# Side-chain swaps in a nanobody against a DUF2190 protein

The target is a DUF2190 domain-containing protein from Alphaproteobacteria.

Target sequence: MMQLYYDVLSFPVTAAGLFDDGALVSFAGVQVLADDAPVAGIAMHPATEVGMSVTTMGLGLATLTASGVVSAGNRVVSAVSGGVKAAGADPANVLGFALTSAADGAGVRVLFMPR

Starting nanobody, numbered sequentially along the chain: EVQLVESGGGLVQAGGFLRLSCELRGSTTGISLDAWFRQAPGKEREFVAGMLNNGIPFEFVKGRFTISRDNAKSTVYLQMSSLKPEDTAIYFCARIVFYTRRGSRDQKWYWGRGTQVTVSS

Here is the predicted structure of the unmutated complex.
């Protein structure tokens, strides 16, 4: 699958910082760059100005960058790199489930359904 | 209220197959995912397969398994083939309902009680 995103549900988030499409975005409107952090969704287009409305995917299929090895079936959480990583034993903020396996830095297909 | 009832688990030899069933009693509105998860002793619950019912099917399975749905019976199936001892686990059916609310999103999970699958060598 070459398509990066297949959105099923999206909603607007007001940007409080700048970020590219595909960024994990918090409910505060900034890119998530922390491990196992709360995530509102994935930016469907860039935030080029603070205050703009960003269409944010909250349910769908996404190809995200793996931080470390991710195996198909794993729960995933946010990573400090801005991508996703395999969850540990007691994750606080599961973002969804890996549909493929990926090496560090590679694209991993994710059923994206953050809680 | 929604109830999910799994059946079809049991003991099977390696290389065999099983079909798990999940009857979904009650109704939900909006976009939902019908999914199978599994949990082996001492391990985290992992996603096995799912099917979205939003008019566009998403089917995500570990290669030896196939998910299907019979709408007339309100039943979702997991067809498991080429079973290995590593597939031994409790298999859970779930329905997850998704919705948006002002500037946000949410989800509600409904779980079955699970059905044991044991694969012997």

Every structure and binding effect described here is a computational prediction, not a measurement.

## R105W

In the starting nanobody, the first parent, CDR3 residue R105 lies against target F11, F27 and P114 and hydrogen-bonds to the backbone of V39, A40 and R115. With tryptophan here, predicted binding is reduced. W105 touches only target L9 and F11, and the ring probably cannot compensate for the lost hydrogen bonds. The parent is kept.

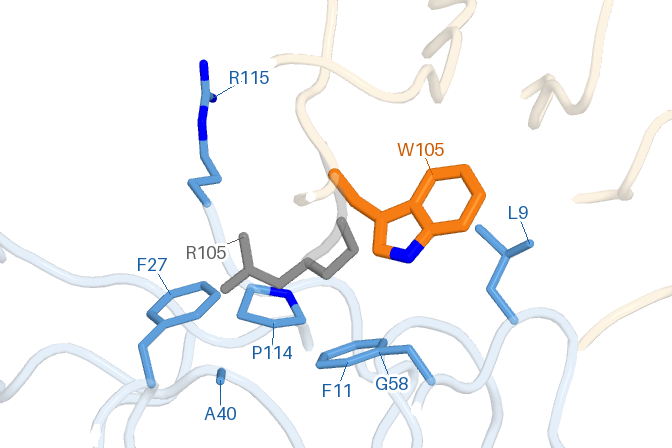
R105W near target F11, F27, A40 and R115, with the old side chain gray, the new one orange and target residues blue. The close-ups each come from a single predicted structure, whose polar contacts are dashed; only those that persist from model to model count as bonds in the text.

## L52F

L52, in CDR2, only grazes target V8 and L59. Swapping it for phenylalanine improves predicted binding. F52 packs against both residues and also reaches target L111, so the larger ring appears to fill a hydrophobic space that leucine leaves partly empty. This mutant becomes the parent.

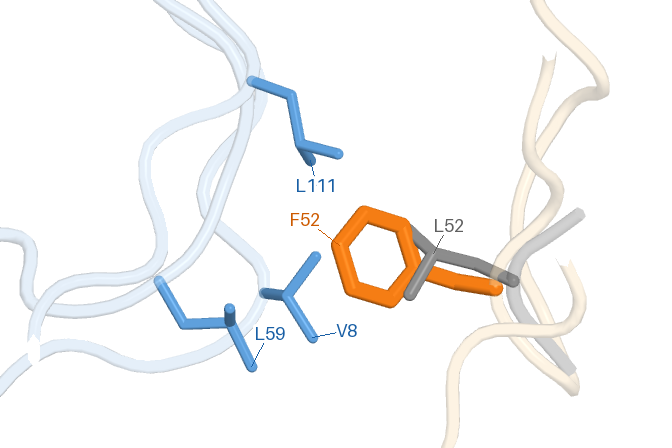
L52F with target V8, L59 and L111.

## R105M

The parent's R105 hydrogen-bonds to the backbone of target V39, A40, P114 and R115, and packs against the last three. Methionine in its place reduces predicted binding. M105 lies against target L9, G58 and L59 instead. Like tryptophan, it forms none of those bonds, which suggests that arginine's guanidinium group, with its several hydrogen-bond donors, is what this site needs. R105 stays.

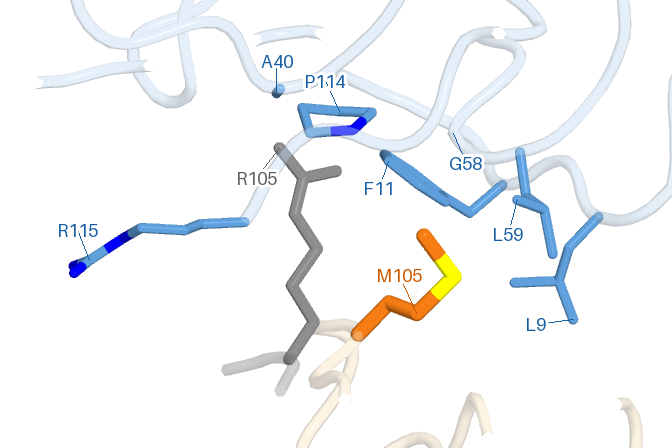
R105M with target L9, A40, L59, P114 and R115.

## F58A

CDR2 residue F58 has no consistent contact with the target in the current parent. Predicted binding is improved when it is trimmed to alanine. A58 touches target L111, while the nanobody's framework residue V61 gains a backbone-to-backbone hydrogen bond with target L99 and packs against T100. A few contacts elsewhere are lost, but removing the ring may let this edge of the nanobody settle closer. The new parent carries L52F+F58A.

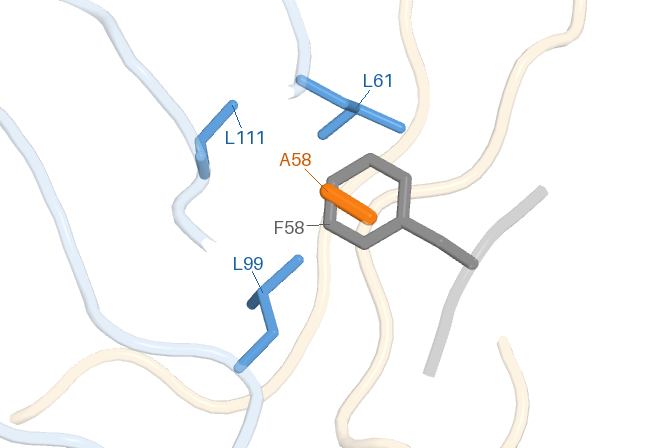
F58A with target L61, L99 and L111.

## I31L

I31, in CDR1, rests on the target strand residues V8 and L9. Its isomer leucine gives reduced predicted binding. L31 keeps V8 but trades L9 for target L59. Since the two side chains are similarly hydrophobic, branching geometry probably makes the difference. The parent keeps I31.

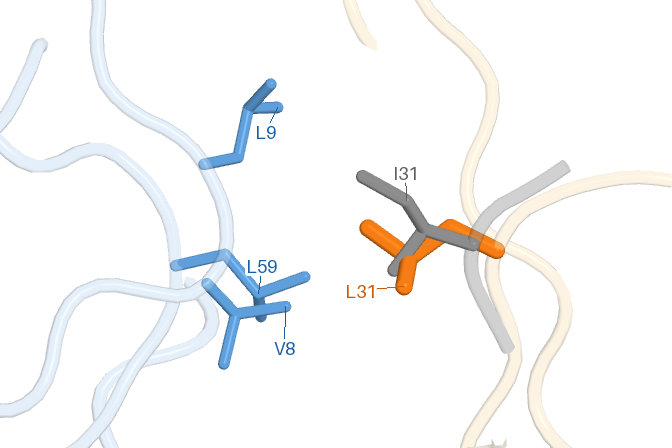
I31L with target V8, L9 and L59.

## L33I

L33, also in CDR1, just brushes target L111 and M113. For the isoleucine mutant, predicted binding is reduced. I33 packs against L111, but the nanobody loses both contacts A58 to target L111 and V61 to the target L99 backbone, despite gains elsewhere. Branching next to the backbone may shift how the nanobody sits. The swap is dropped.

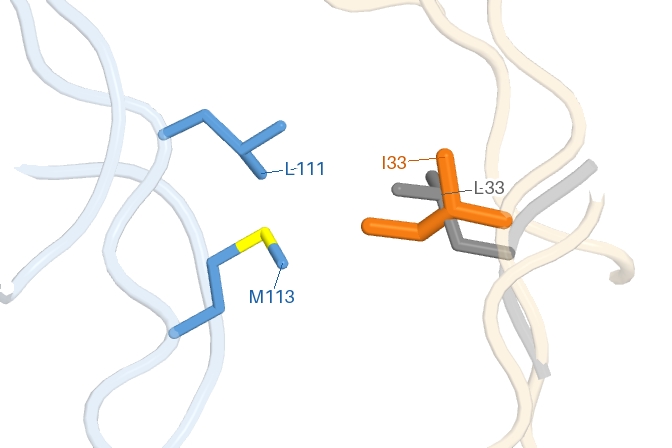
L33I with target L111 and M113.

## F98Y

CDR3 residue F98 packs against target L59 and M113. Adding a hydroxyl to make tyrosine sharply reduces predicted binding. Y98 touches the same two residues, so the contacts do not explain the loss. One possibility is that the hydroxyl is buried without a hydrogen-bond partner. F98 is retained.

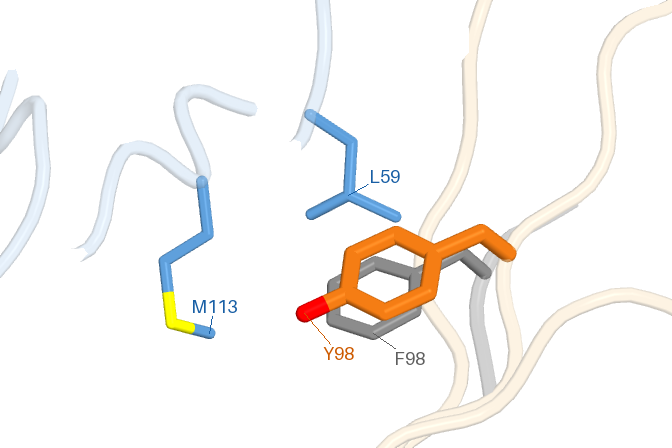
F98Y with target L59 and M113.

## L33N

This swap replaces L33, lightly touching target L111 and M113, with the similarly sized asparagine. Predicted binding is greatly reduced. The mutant cannot be placed on the target with confidence, so its contacts are unknown. A polar amide may be poorly tolerated beside these nonpolar residues. The parent stands.

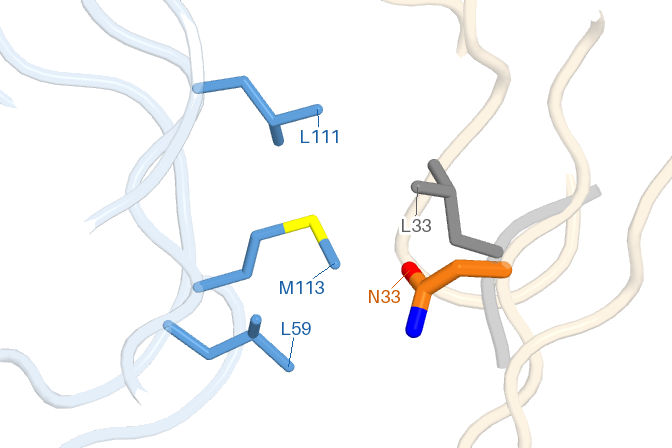
L33N laid onto the parent's pose, with target L59, L111 and M113.

## F98D

Aspartate replaces the ring that lies on target L59 and M113, and predicted binding is reduced. D98 leaves both for target L9. The nanobody's R105 and Q107 also lose hydrogen bonds to the backbone of target R115 and M113, respectively. A short, charged side chain seems ill-suited to this hydrophobic patch, although why it costs less than tyrosine is unclear. The parent keeps F98.

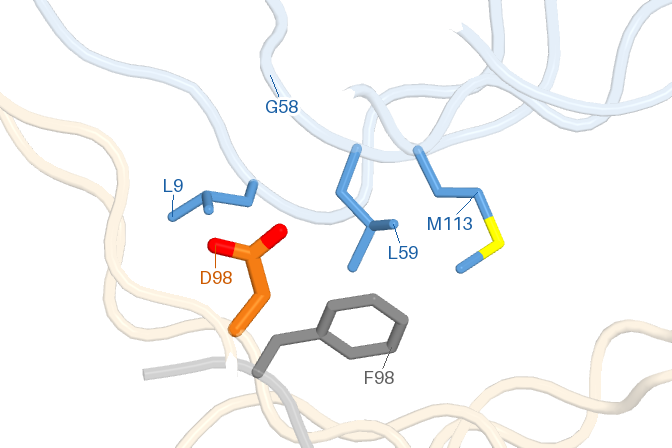
F98D with target L9, L59 and M113.

## F98R

Here F98, the partner of target L59 and M113, becomes a long, positively charged arginine. The result is a large reduction in predicted binding, and no reliable bound structure emerges. With tyrosine and both charges disfavored, the site appears to want a wholly nonpolar side chain. This mutant is set aside.

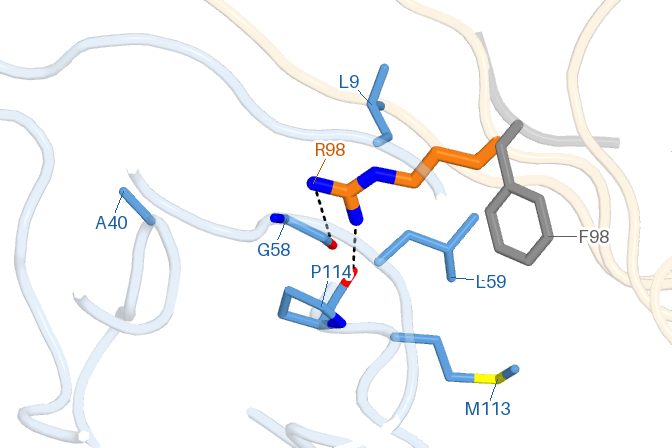
F98R with target L9, L59, M113 and P114.

## L33Y

Tyrosine puts a large ring where L33 skims target L111 and M113. Predicted binding is reduced. Y33 packs against L111, but the nanobody's F47 and A58 lose their contacts with that residue, and F60 loses target A72. New contacts form with target Y6 and L61, yet the ring seems to displace useful packing. L33 remains.

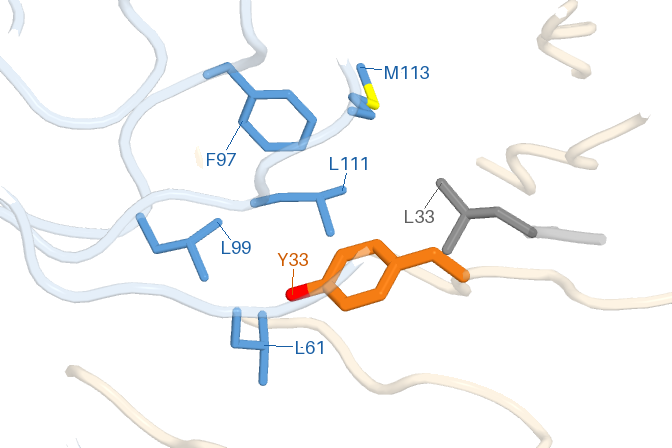
L33Y with target L61, L99, L111 and M113.

## F52Y

The parent's F52 sits against target V8, L59 and L111. Tyrosine at this position leaves predicted binding greatly reduced. No trustworthy placement is found for the mutant. The hydroxyl may be too polar, or add too much length, for a space that phenylalanine already fills. F52 stays.

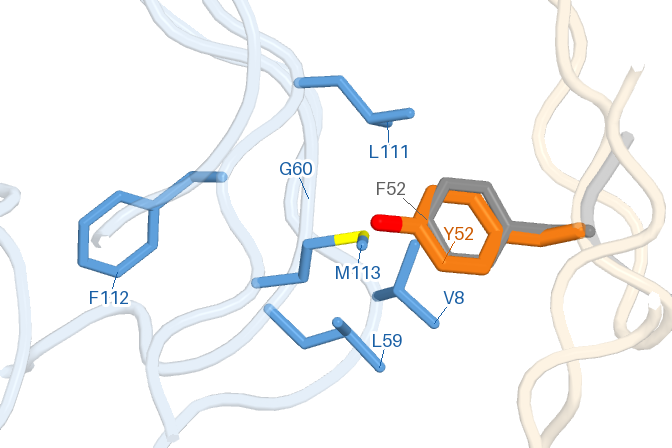
F52Y with target V8, L59, G60 and L111.

## N54S

N54, in CDR2, makes only glancing contact with target Y6 and V8. With serine, predicted binding is essentially unchanged. S54 has no persistent target contact, which suggests that the asparagine contributes little. With nothing gained, the parent is kept.

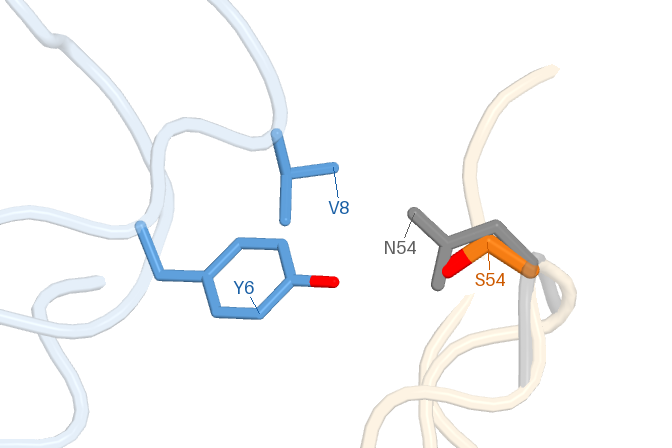
N54S with target Y6 and V8.

## L33A

Alanine removes most of the side chain with which L33 grazes target L111 and M113. Predicted binding stays about the same. A33 makes no lasting target contact, and gains elsewhere accompany losses, including the salt bridge from nanobody E44 to target R75. Leucine thus seems to add little itself, and the other swaps here probably hurt through the shape, bulk or polarity they introduce. The parent is not replaced.

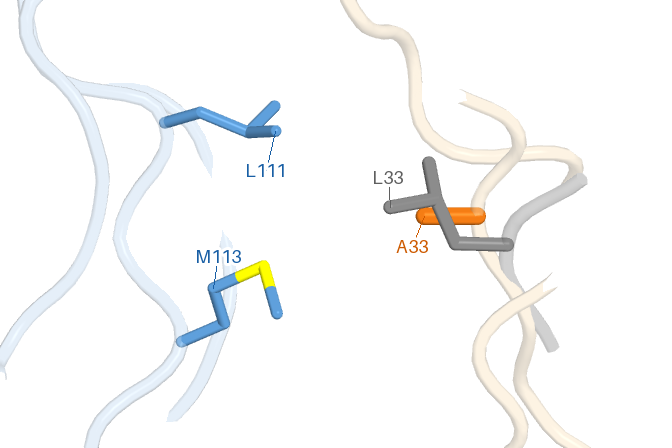
L33A with target L111 and M113.

## I56V

CDR2 residue I56 leans on target Y6. Shortening it to valine leaves predicted binding about unchanged. V56 still reaches Y6, so the extra carbon appears dispensable. The parent keeps I56.

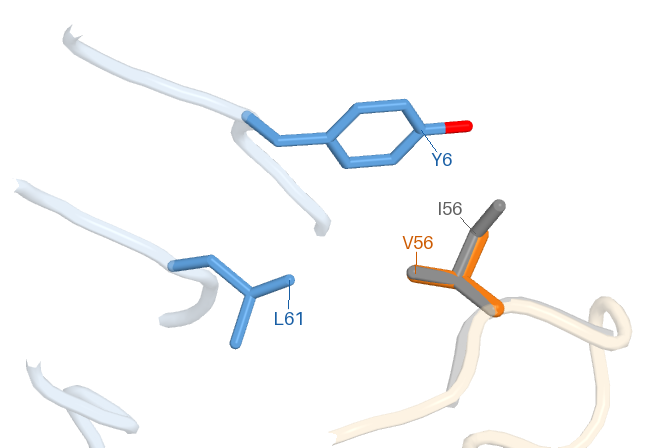
I56V with target Y6 and L61.

## I56L

The same isoleucine, against target Y6, now becomes leucine. There is no appreciable change in predicted binding. L56 keeps Y6 and adds target L61, showing that an extra contact need not bring a predicted gain. This position seems to accept several aliphatic shapes, and the parent stands.

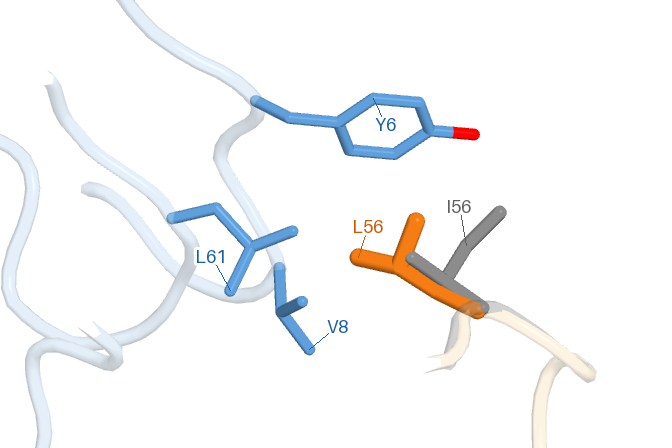
I56L with target Y6, V8 and L61.

## Q107L

Q107, in CDR3, hydrogen-bonds to the backbone of target M113 and P114 and packs against R115. Leucine reduces predicted binding severely. L107 makes only faint contact with M113. Lacking an amide, it cannot bond to the backbone at the target's C-terminus, which probably accounts for the loss. Q107 is retained.

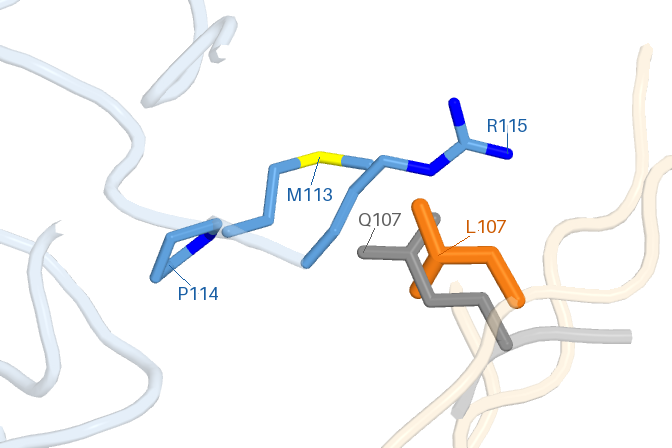
Q107L with target M113, P114 and R115.

## F52M

Flexible methionine replaces the ring that packs against target V8, L59 and L111. Predicted binding is reduced. M52 holds V8 and L59 but misses L111, as leucine did. Nanobody A58 also loses target L111, and F60 loses target A72 and G73. Hydrophobicity alone seems insufficient without the ring's size and shape. The swap is not carried forward.

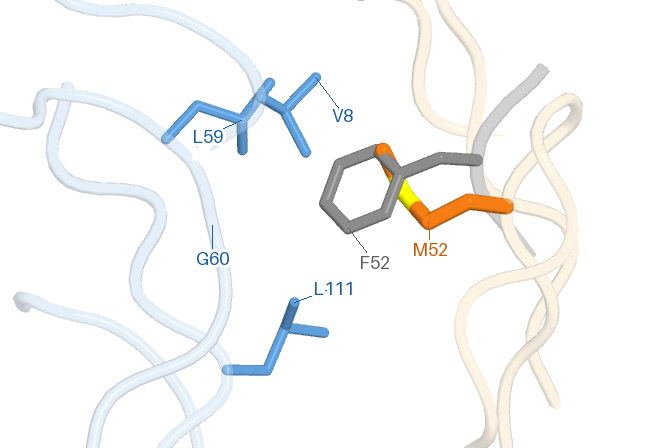
F52M with target V8, L59 and L111.

## The resulting design

The best design is L52F+F58A. Its predicted binding is greatly improved over the starting nanobody, and its interface is modelled with confidence.

Final sequence: EVQLVESGGGLVQAGGFLRLSCELRGSTTGISLDAWFRQAPGKEREFVAGMFNNGIPAEFVKGRFTISRDNAKSTVYLQMSSLKPEDTAIYFCARIVFYTRRGSRDQKWYWGRGTQVTVSS

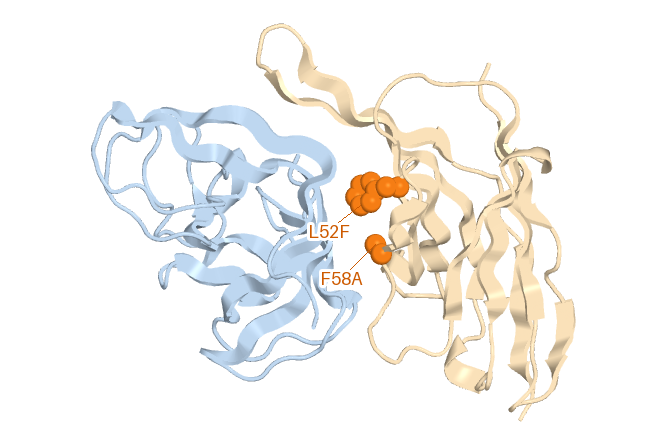
The whole final complex, with the target pale blue, the nanobody pale orange and the side chains that differ from the start as orange spheres.

## What this target wants from a binder

The predictions favor close nonpolar packing on the target's strands: isoleucine at nanobody position 31 against V8 and L9, phenylalanine at 52 against V8, L59 and L111, and phenylalanine at 98 against L59 and M113. At 58, beside target L111, they prefer a small alanine to a ring.

They also favor side chains that hydrogen-bond to the target's backbone: arginine at 105 for V39, A40 and R115, and glutamine at 107 for M113 and P114. Nanobody F37, E44, F47, F60, V61 and W109 complete the modelled interface, although no swap tests them.

There is more latitude at nanobody positions 33 (leucine or alanine), 54 (asparagine or serine) and 56 (isoleucine, valine or leucine). The predictions argue against tyrosine or a slimmer side chain at 52, a hydroxyl or charge at 98, and hydrophobic replacements at 105 or 107. They also disfavor leucine at 31 and polar, bulky or beta-branched residues at 33.